Shaping an antibody Fv against a Methanosarcinaceae metal-binding protein

An aspartate near the end of a helix, flanked by two glutamates, marks the site on this target, a metal-binding protein from Methanosarcinaceae, or possibly one domain of it. The structures and binding outcomes described here are all computed, and none is measured.

Target: MHKDELIQLHTLMAQIKRYLEDQGVEHDFEDYNSLSISPVHIHRSKAEHKHAIFILGNHLASIISEDEISSVSRTSIRMQEFAERSGNGVSHSN

Starting Fv: VH: EVQLLESGGGLVQPGGSLRLSCAASGFTISDFRLSWVRQAPGKGLELVSDISSPKYGGATYYSDSVKDRFTISRDDSKNTLYLQMNSLRAEDTAVYYCTVRLLLRGMYWGQGTLVTVSS VL: DIQLTQSPSSLSASVGDRVTITCRASQSLSPKSAKRLHWYQQKPGKAPKLLIYRASNLKSGVPSRFSGSGSGTDFTLTISSLQPEDFATYYCQHNEGGILTFGGGTKVEIK

Backbone model:
Amino acid sequence: MHKDELIQLHTLMAQIKRYLEDQGVEHDFEDYNSLSISPVHIHRSKAEHKHAIFILGNHLASIISEDEISSVSRTSIRMQEFAERSGNGVSHSN
Amino acid sequence: EVQLLESGGGLVQPGGSLRLSCAASGFTISDFRLSWVRQAPGKGLELVSDISSPKYGGATYYSDSVKDRFTISRDDSKNTLYLQMNSLRAEDTAVYYCTVRLLLRGMYWGQGTLVTVSS
Amino acid sequence: DIQLTQSPSSLSASVGDRVTITCRASQSLSPKSAKRLHWYQQKPGKAPKLLIYRASNLKSGVPSRFSGSGSGTDFTLTISSLQPEDFATYYCQHNEGGILTFGGGTKVEIK
Repeated sequence: MHKDELIQLHTLMAQIKRYLEDQGVEHDFEDYNSLSISPVHIHRSKAEHKHAIFILGNHLASIISEDEISSVSRTSIRMQEFAERSGNGVSHSN
Repeated sequence: EVQLLESGGGLVQPGGSLRLSCAASGFTISDFRLSWVRQAPGKGLELVSDISSPKYGGATYYSDSVKDRFTISRDDSKNTLYLQMNSLRAEDTAVYYCTVRLLLRGMYWGQGTLVTVSS
Repeated sequence: DIQLTQSPSSLSASVGDRVTITCRASQSLSPKSAKRLHWYQQKPGKAPKLLIYRASNLKSGVPSRFSGSGSGTDFTLTISSLQPEDFATYYCQHNEGGILTFGGGTKVEIK
């Protein structure tokens, strides 16, 4: 995936996060916020944007699972596994 | 089918103890904040206690009316929420509901179990 | 902590009547905080059931005669044409920062 496409995806996910917060969701995004990266940081690396995307994705899937008492928790687990693997080449704090 | 099933209610004398259980089926409780809400006969709804998921540290809360007498716990391996009630008083007489807190859609409720505290 | 005051505490109505129930918050809720207000219906001997979530969203399967609205301090639940199955007690509920608050309830009785 090209860096521009990753930044577009990062933008979409940040917009979904904002939408959910505007709908009253109280959710802890600290491990995303602590990365100190947003879609406007176009000079940050492709790997850093990719890691941020998977961290956001895990949070968004977790929000869905915490609002739906059905089996969506498997998606959240898989997103967390991807975030851990992509983070091995990038320094971060959780 | 998603279900919360409370059990362990009954008649008990003042100063006695009961342990309530809430067995969940059709979903896994591990991701959810869980609560006990009670309703005295002919009265409104009152939060008794809640417990966060292990992901958020398993933190507990107790209303002042039950603090130091009641203990909430969860066993996620058994998919079950508990309420240990000690030093029971007449004012603890109520239907006790197990609930799941949802982020966007309020709360999902069990069917309730009646606790009657009288001599 | 936010307190919720429901009015009226009870009302009598006939089938076909329009019913309005009010929930007042003890302090003005921000637009985000207003989204944390929900409405429940409870019939005698039954657990409460979700009716309206986030102030105005109808739960799937709930009839369109039910609606919710409001902002700031004042929130309403409206039943446009009361049906026999709607005779119940209604509760508003707010959840903010882990603090769970219920209104005192409004009992809707047959006239």

Numbering is sequential along each chain. H: and L: mark the antibody's heavy and light chains, and target residues have no prefix. The aspartate is Asp67, which meets CDR-H3, while the light chain faces Glu21 to Glu26. Each round modifies the reference, the best design so far, and is compared with it.

Round 1. Valine in place of H:Tyr56, leucine in place of L:Arg54 and isoleucine in place of L:Gly97 are examined together, and the predicted result is a large loss. Originally the tyrosine hydrogen-bonds to His27 and Glu66, the arginine to Gln23, and the glycine backbone to Glu26. The variant has no reliable pose. Its aliphatic side chains cannot form hydrogen bonds, but no single change can be blamed.

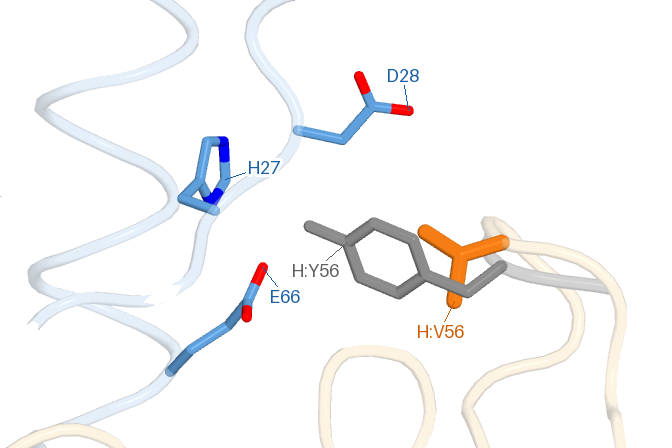
Valine in place of H:Tyr56, overlaid on the earlier pose near His27, Asp28 and Glu66, with the old side chain gray, the new orange and target residues blue. Here and below, any dashes link polar atoms that lie close in one sampled model; the discussion ignores those that don't recur across predictions.

Round 2. In terms of predicted binding, glutamine in place of L:Arg54 is a long step backward. This CDR-L2 arginine lies against Gln23 and hydrogen-bonds to it, and without it no dependable complex emerges. Glutamine is polar too, so arginine's reach or charge probably matters.

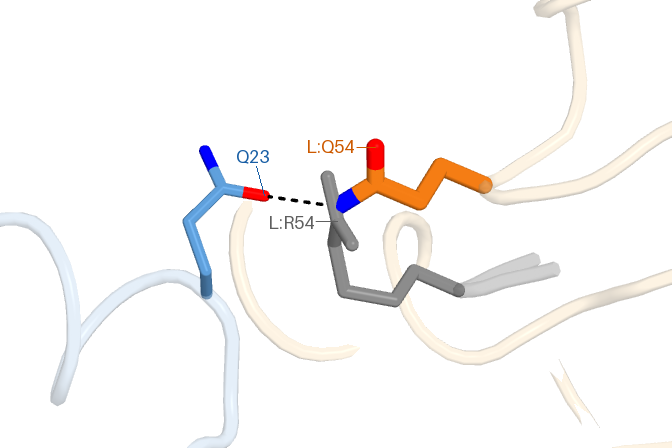
Glutamine in place of L:Arg54, beside Gln23.

Round 3. Tyrosine in place of H:Leu104 greatly weakens predicted affinity. The CDR-H3 leucine packs against Val25 and Asp67, and its backbone hydrogen-bonds to Asp67. The variant cannot be placed with confidence, perhaps because the larger ring does not fit the leucine's space.

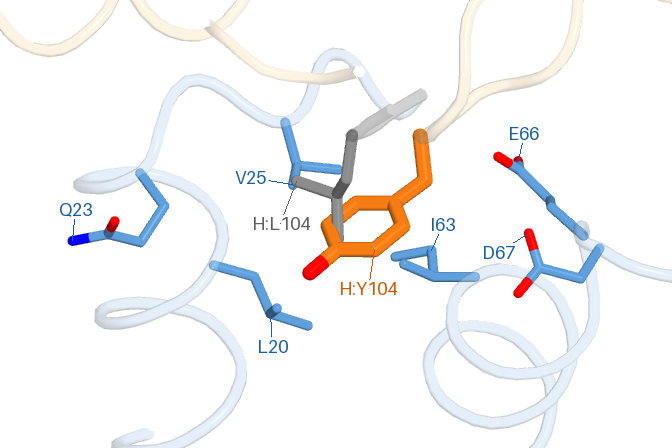
Tyrosine in place of H:Leu104, among Leu20, Val25, Ile63 and Asp67.

Round 4. With histidine in place of L:Gly97, the predicted result is near parity, and the reference stays. This CDR-L3 position binds Glu26 through its backbone, which histidine does equally. Elsewhere, L:Lys32 loses its salt bridge with Asp22.

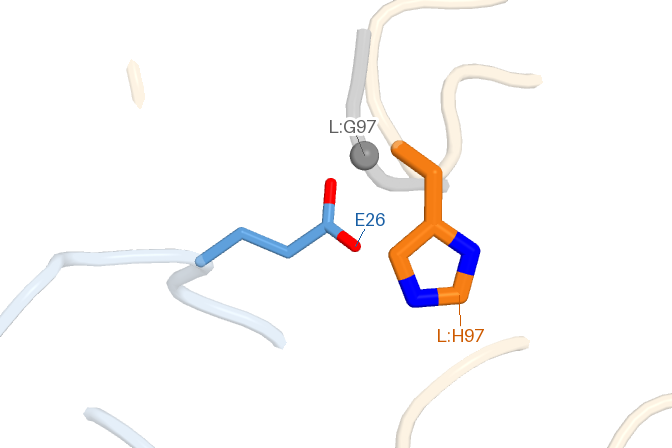
Histidine in place of L:Gly97, beside Glu26.

Round 5. For modelled binding, arginine in place of L:Lys32 is an improvement, and it enters the reference. Both residues pack against Glu21 and Asp22 from CDR-L1 and form a salt bridge with Asp22, while H:Phe32 slips away from Ser65. These contacts do not explain the gain, although arginine's broad guanidinium group may pair better with a carboxylate.

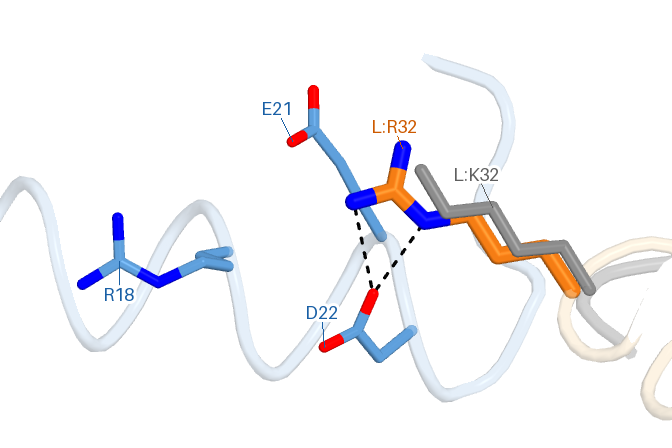
Arginine in place of L:Lys32, near Arg18, Glu21 and Asp22.

Round 6. Arginine in place of H:Tyr56 improves predicted affinity and is carried forward. In the reference, this CDR-H2 tyrosine touches and hydrogen-bonds to Glu66. Arginine forms a salt bridge there and a hydrogen bond to His27, a plausible advantage on an acidic surface. In addition, L:Arg36 gains a salt bridge with Glu26, and H:Leu104 reaches Gln23.

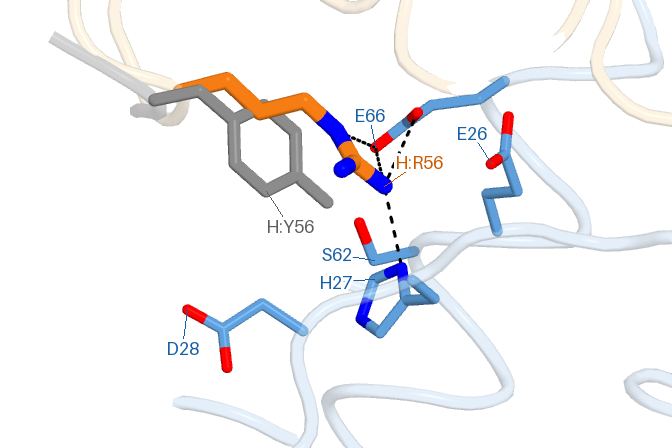
Arginine in place of H:Tyr56, near His27, Asp28 and Glu66.

Round 7. Lysine in place of H:Ser53 gives a predicted loss and is discarded. The serine has no steady contact, whereas lysine forms a salt bridge with Glu66, and H:Arg56 gains one with Asp28. However, H:Lys55 loses its hydrogen bond to Ser62 and its packing against Glu66, and H:Phe32 leaves Glu68. Another positive charge may crowd CDR-H2, so new salt bridges do not guarantee a gain.

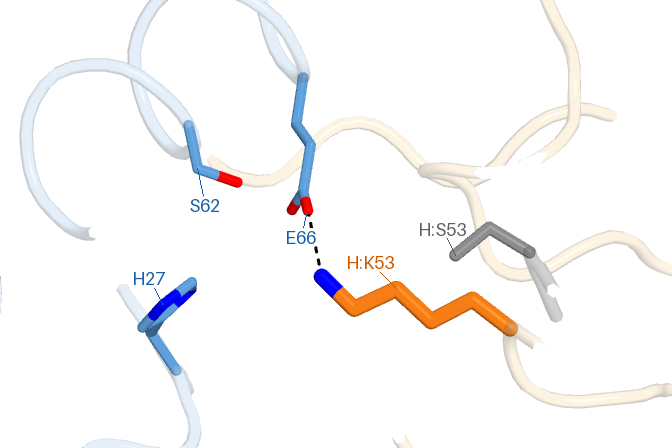
Lysine in place of H:Ser53, near His27, Ser62 and Glu66.

Round 8. In predicted binding, glutamate in place of H:Asp31 is neither a gain nor a loss, and it is not kept. The CDR-H1 aspartate only grazes Ser65 and Glu66. The longer glutamate packs against Ser65 and hydrogen-bonds to it, while H:Leu104 loses touch with Gln23.

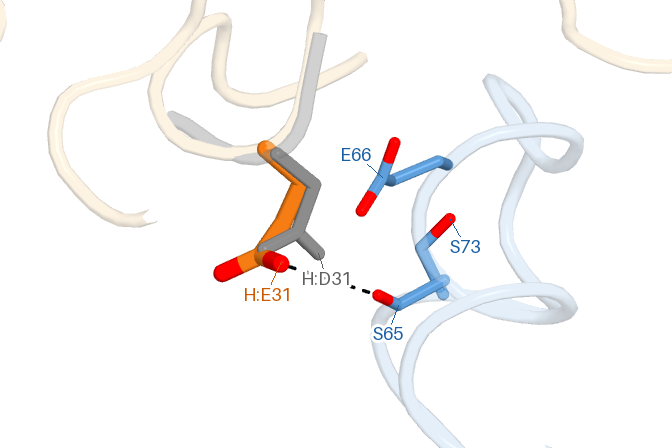
Glutamate in place of H:Asp31, near Ser65, Glu66 and Ser73.

Round 9. Asparagine in place of L:Gly97 leaves predicted affinity about as it is, and glycine stays. As with histidine, the backbone bond to Glu26 survives, which suggests that these side chains add little.

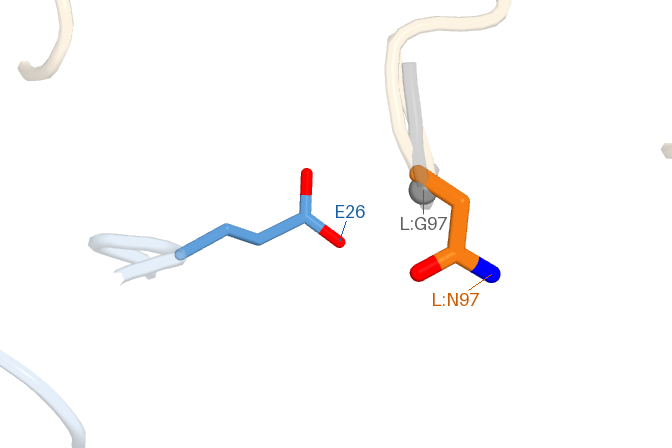
Asparagine in place of L:Gly97, beside Glu26.

Round 10. For asparagine in place of H:Phe27, the computed result is a large loss. The CDR-H1 ring packs against Ile69, whereas asparagine hydrogen-bonds to that residue's backbone. H:Phe32 also loses Glu68, and H:Lys55 loses Glu66. A polar bond seems a poor exchange for covering a hydrophobic side chain.

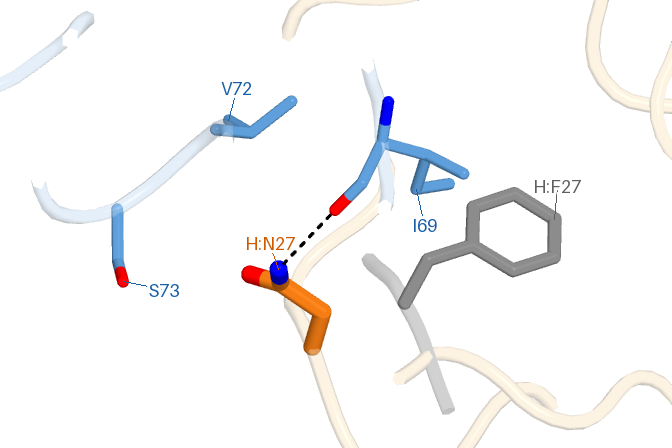
Asparagine in place of H:Phe27, near Ile69, Val72 and Ser73.

Round 11. Valine in place of H:Gly26, serine in place of H:Asp31 and lysine in place of L:Arg32 are together a step backward in predicted binding. Valine loses the glycine's faint contact with Ile69 and Ser70, and serine, like aspartate, only brushes the target. Lysine keeps the Asp22 salt bridge and avoids arginine's closeness to the like-charged Arg18, while H:Lys55 lets go of Glu66. Undoing round 5 probably contributes, though the changes are not separated here.

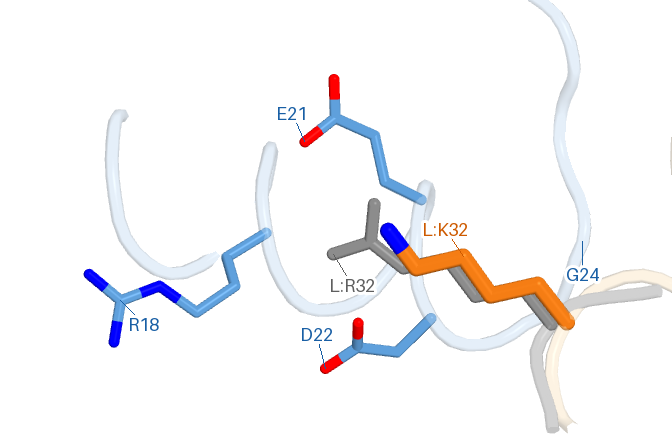
Lysine in place of L:Arg32, near Arg18, Glu21 and Asp22.

Round 12. Serine in place of H:Asp31, now alone, leaves expected affinity about unchanged and is not adopted. Light contact with Ser65 becomes packing, H:Leu104 loses Gln23, and H:Lys55 again loses Glu66. The setback in round 11 therefore more likely involves the other two changes.

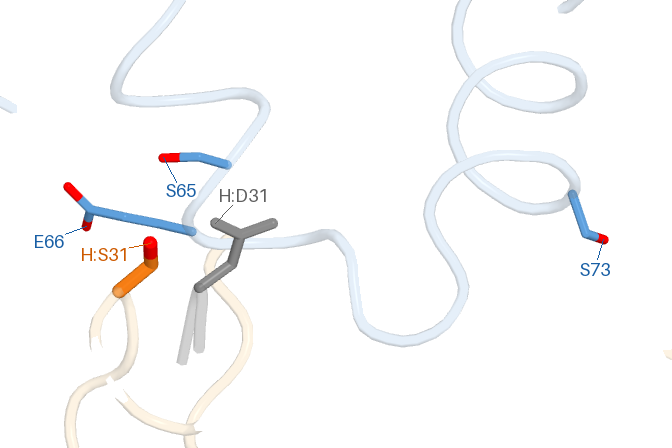
Serine in place of H:Asp31, near Ser65, Glu66 and Ser73.

Round 13. Histidine in place of H:Phe32 gives predicted parity, so phenylalanine remains. That ring packs against Glu66, Glu68 and Ile69. Histidine keeps only Glu66 but adds a hydrogen bond to its backbone, which may compensate. H:Leu103 gains Val25, while H:Lys55 loses Glu66 and H:Leu104 loses Gln23.

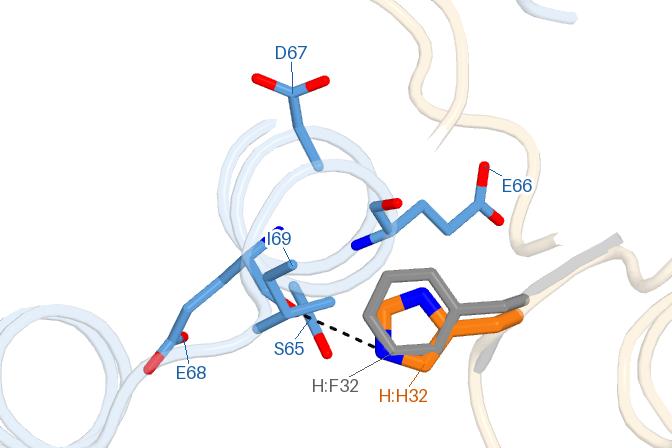
Histidine in place of H:Phe32, beside Ser65 through Ile69.

Round 14. In modelled binding, leucine in place of L:Arg32 falls far behind the reference. Arginine packs against Glu21 and Asp22 and pairs with the latter's charge, which leucine cannot do, and no credible pose results. With lysine workable and arginine better, this position appears to need a positive charge.

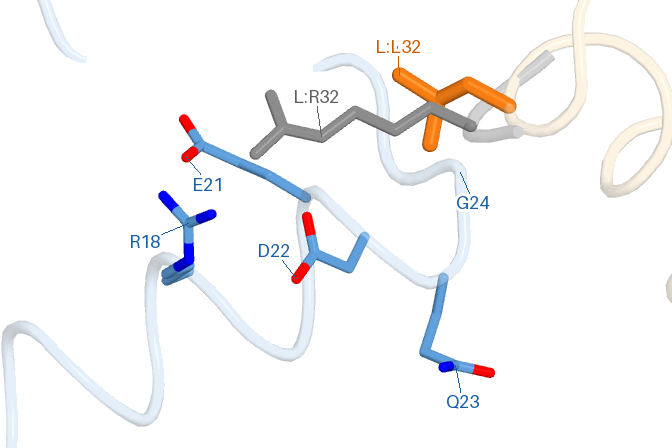
Leucine in place of L:Arg32, near Arg18, Glu21 and Asp22.

Round 15. Phenylalanine in place of H:Tyr108 leaves predicted affinity much the same, and tyrosine stays. Either ring packs against Ile69 from the end of CDR-H3, so the hydroxyl seems dispensable.

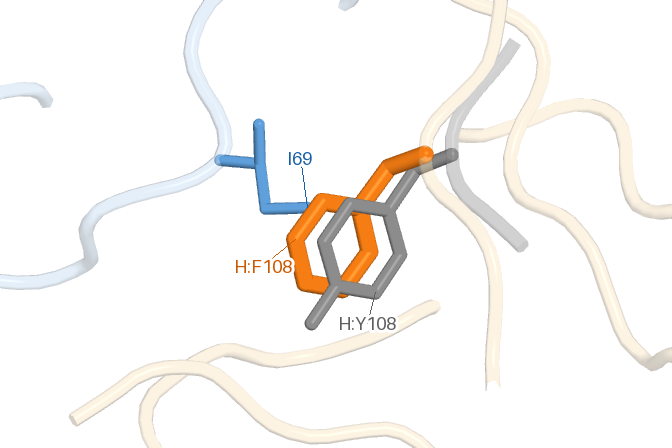
Phenylalanine in place of H:Tyr108, beside Ile69.

Round 16. With leucine in place of H:Val100, the computed result is again parity, and the reference stands. Valine scarcely reaches Ile69 from CDR-H3, whereas leucine packs against it. H:Leu102 now does so too, and H:Asp31 packs against Ser65. Ile69 may already be adequately covered.

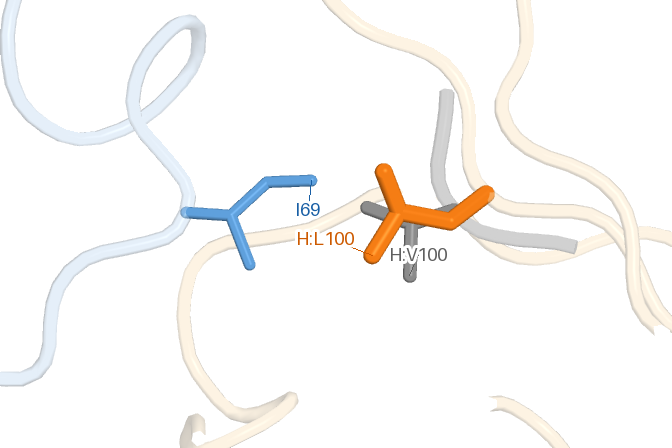
Leucine in place of H:Val100, beside Ile69.

Round 17. Lysine in place of H:Arg56, arginine in place of H:Leu102 and serine in place of L:Asn95 together improve predicted binding, and all are kept. Lysine retains the Glu66 salt bridge but drops the His27 bond. Arginine packs against Asp67 as leucine does and adds a hydrogen bond to its backbone. Serine gives up a marginal contact with Glu26. H:Phe32 shifts from Glu68 to Asp67, and H:Lys55 releases Glu66. The added charge near Asp67 may help, but no change is tested alone.

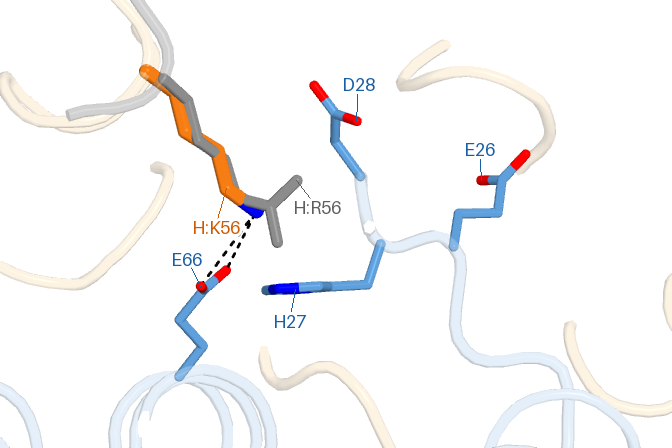
Lysine in place of H:Arg56, near His27, Asp28 and Glu66.

The round 17 design is the best overall, differing from the start by H:Lys56, H:Arg102, L:Ser95 and L:Arg32. It is predicted to bind far better than the starting Fv, with moderate confidence in the modelled interface.

Final Fv: VH: EVQLLESGGGLVQPGGSLRLSCAASGFTISDFRLSWVRQAPGKGLELVSDISSPKKGGATYYSDSVKDRFTISRDDSKNTLYLQMNSLRAEDTAVYYCTVRRLLRGMYWGQGTLVTVSS VL: DIQLTQSPSSLSASVGDRVTITCRASQSLSPRSAKRLHWYQQKPGKAPKLLIYRASNLKSGVPSRFSGSGSGTDFTLTISSLQPEDFATYYCQHSEGGILTFGGGTKVEIK

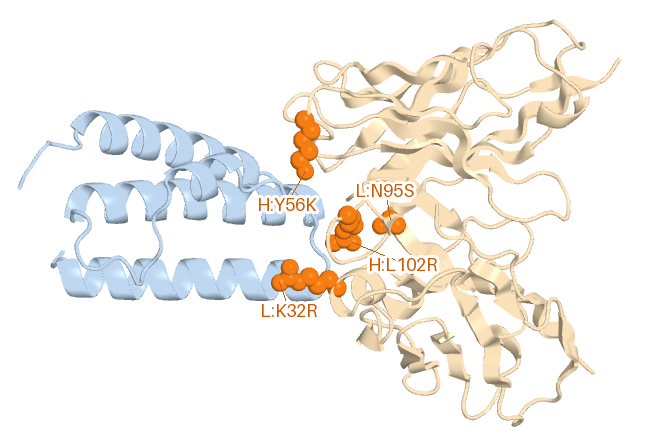
The final complex, with the target pale blue, the binder pale orange and side chains that differ from the start as orange spheres.

The predictions favor a binder that meets this acidic site with well-placed positive charges: arginine at L:32 for Asp22, arginine or lysine at H:56 for Glu66, L:Arg36 beside Glu26 and L:Arg54 against Gln23. At the center, CDR-H3 holds Asp67 through backbone hydrogen bonds and the side chain of H:Arg102, with H:Leu103 against Ile63 and H:Leu104 against Val25. Ile69 calls for hydrophobic cover, from H:Phe27 and an aromatic ring at H:108. Positions H:31 and L:97 accept the polar alternatives tried singly, without benefit. The predictions argue against removing the charge at L:32 or L:54, putting tyrosine at H:104, replacing H:Phe27 with a small polar residue, or adding another lysine at H:53.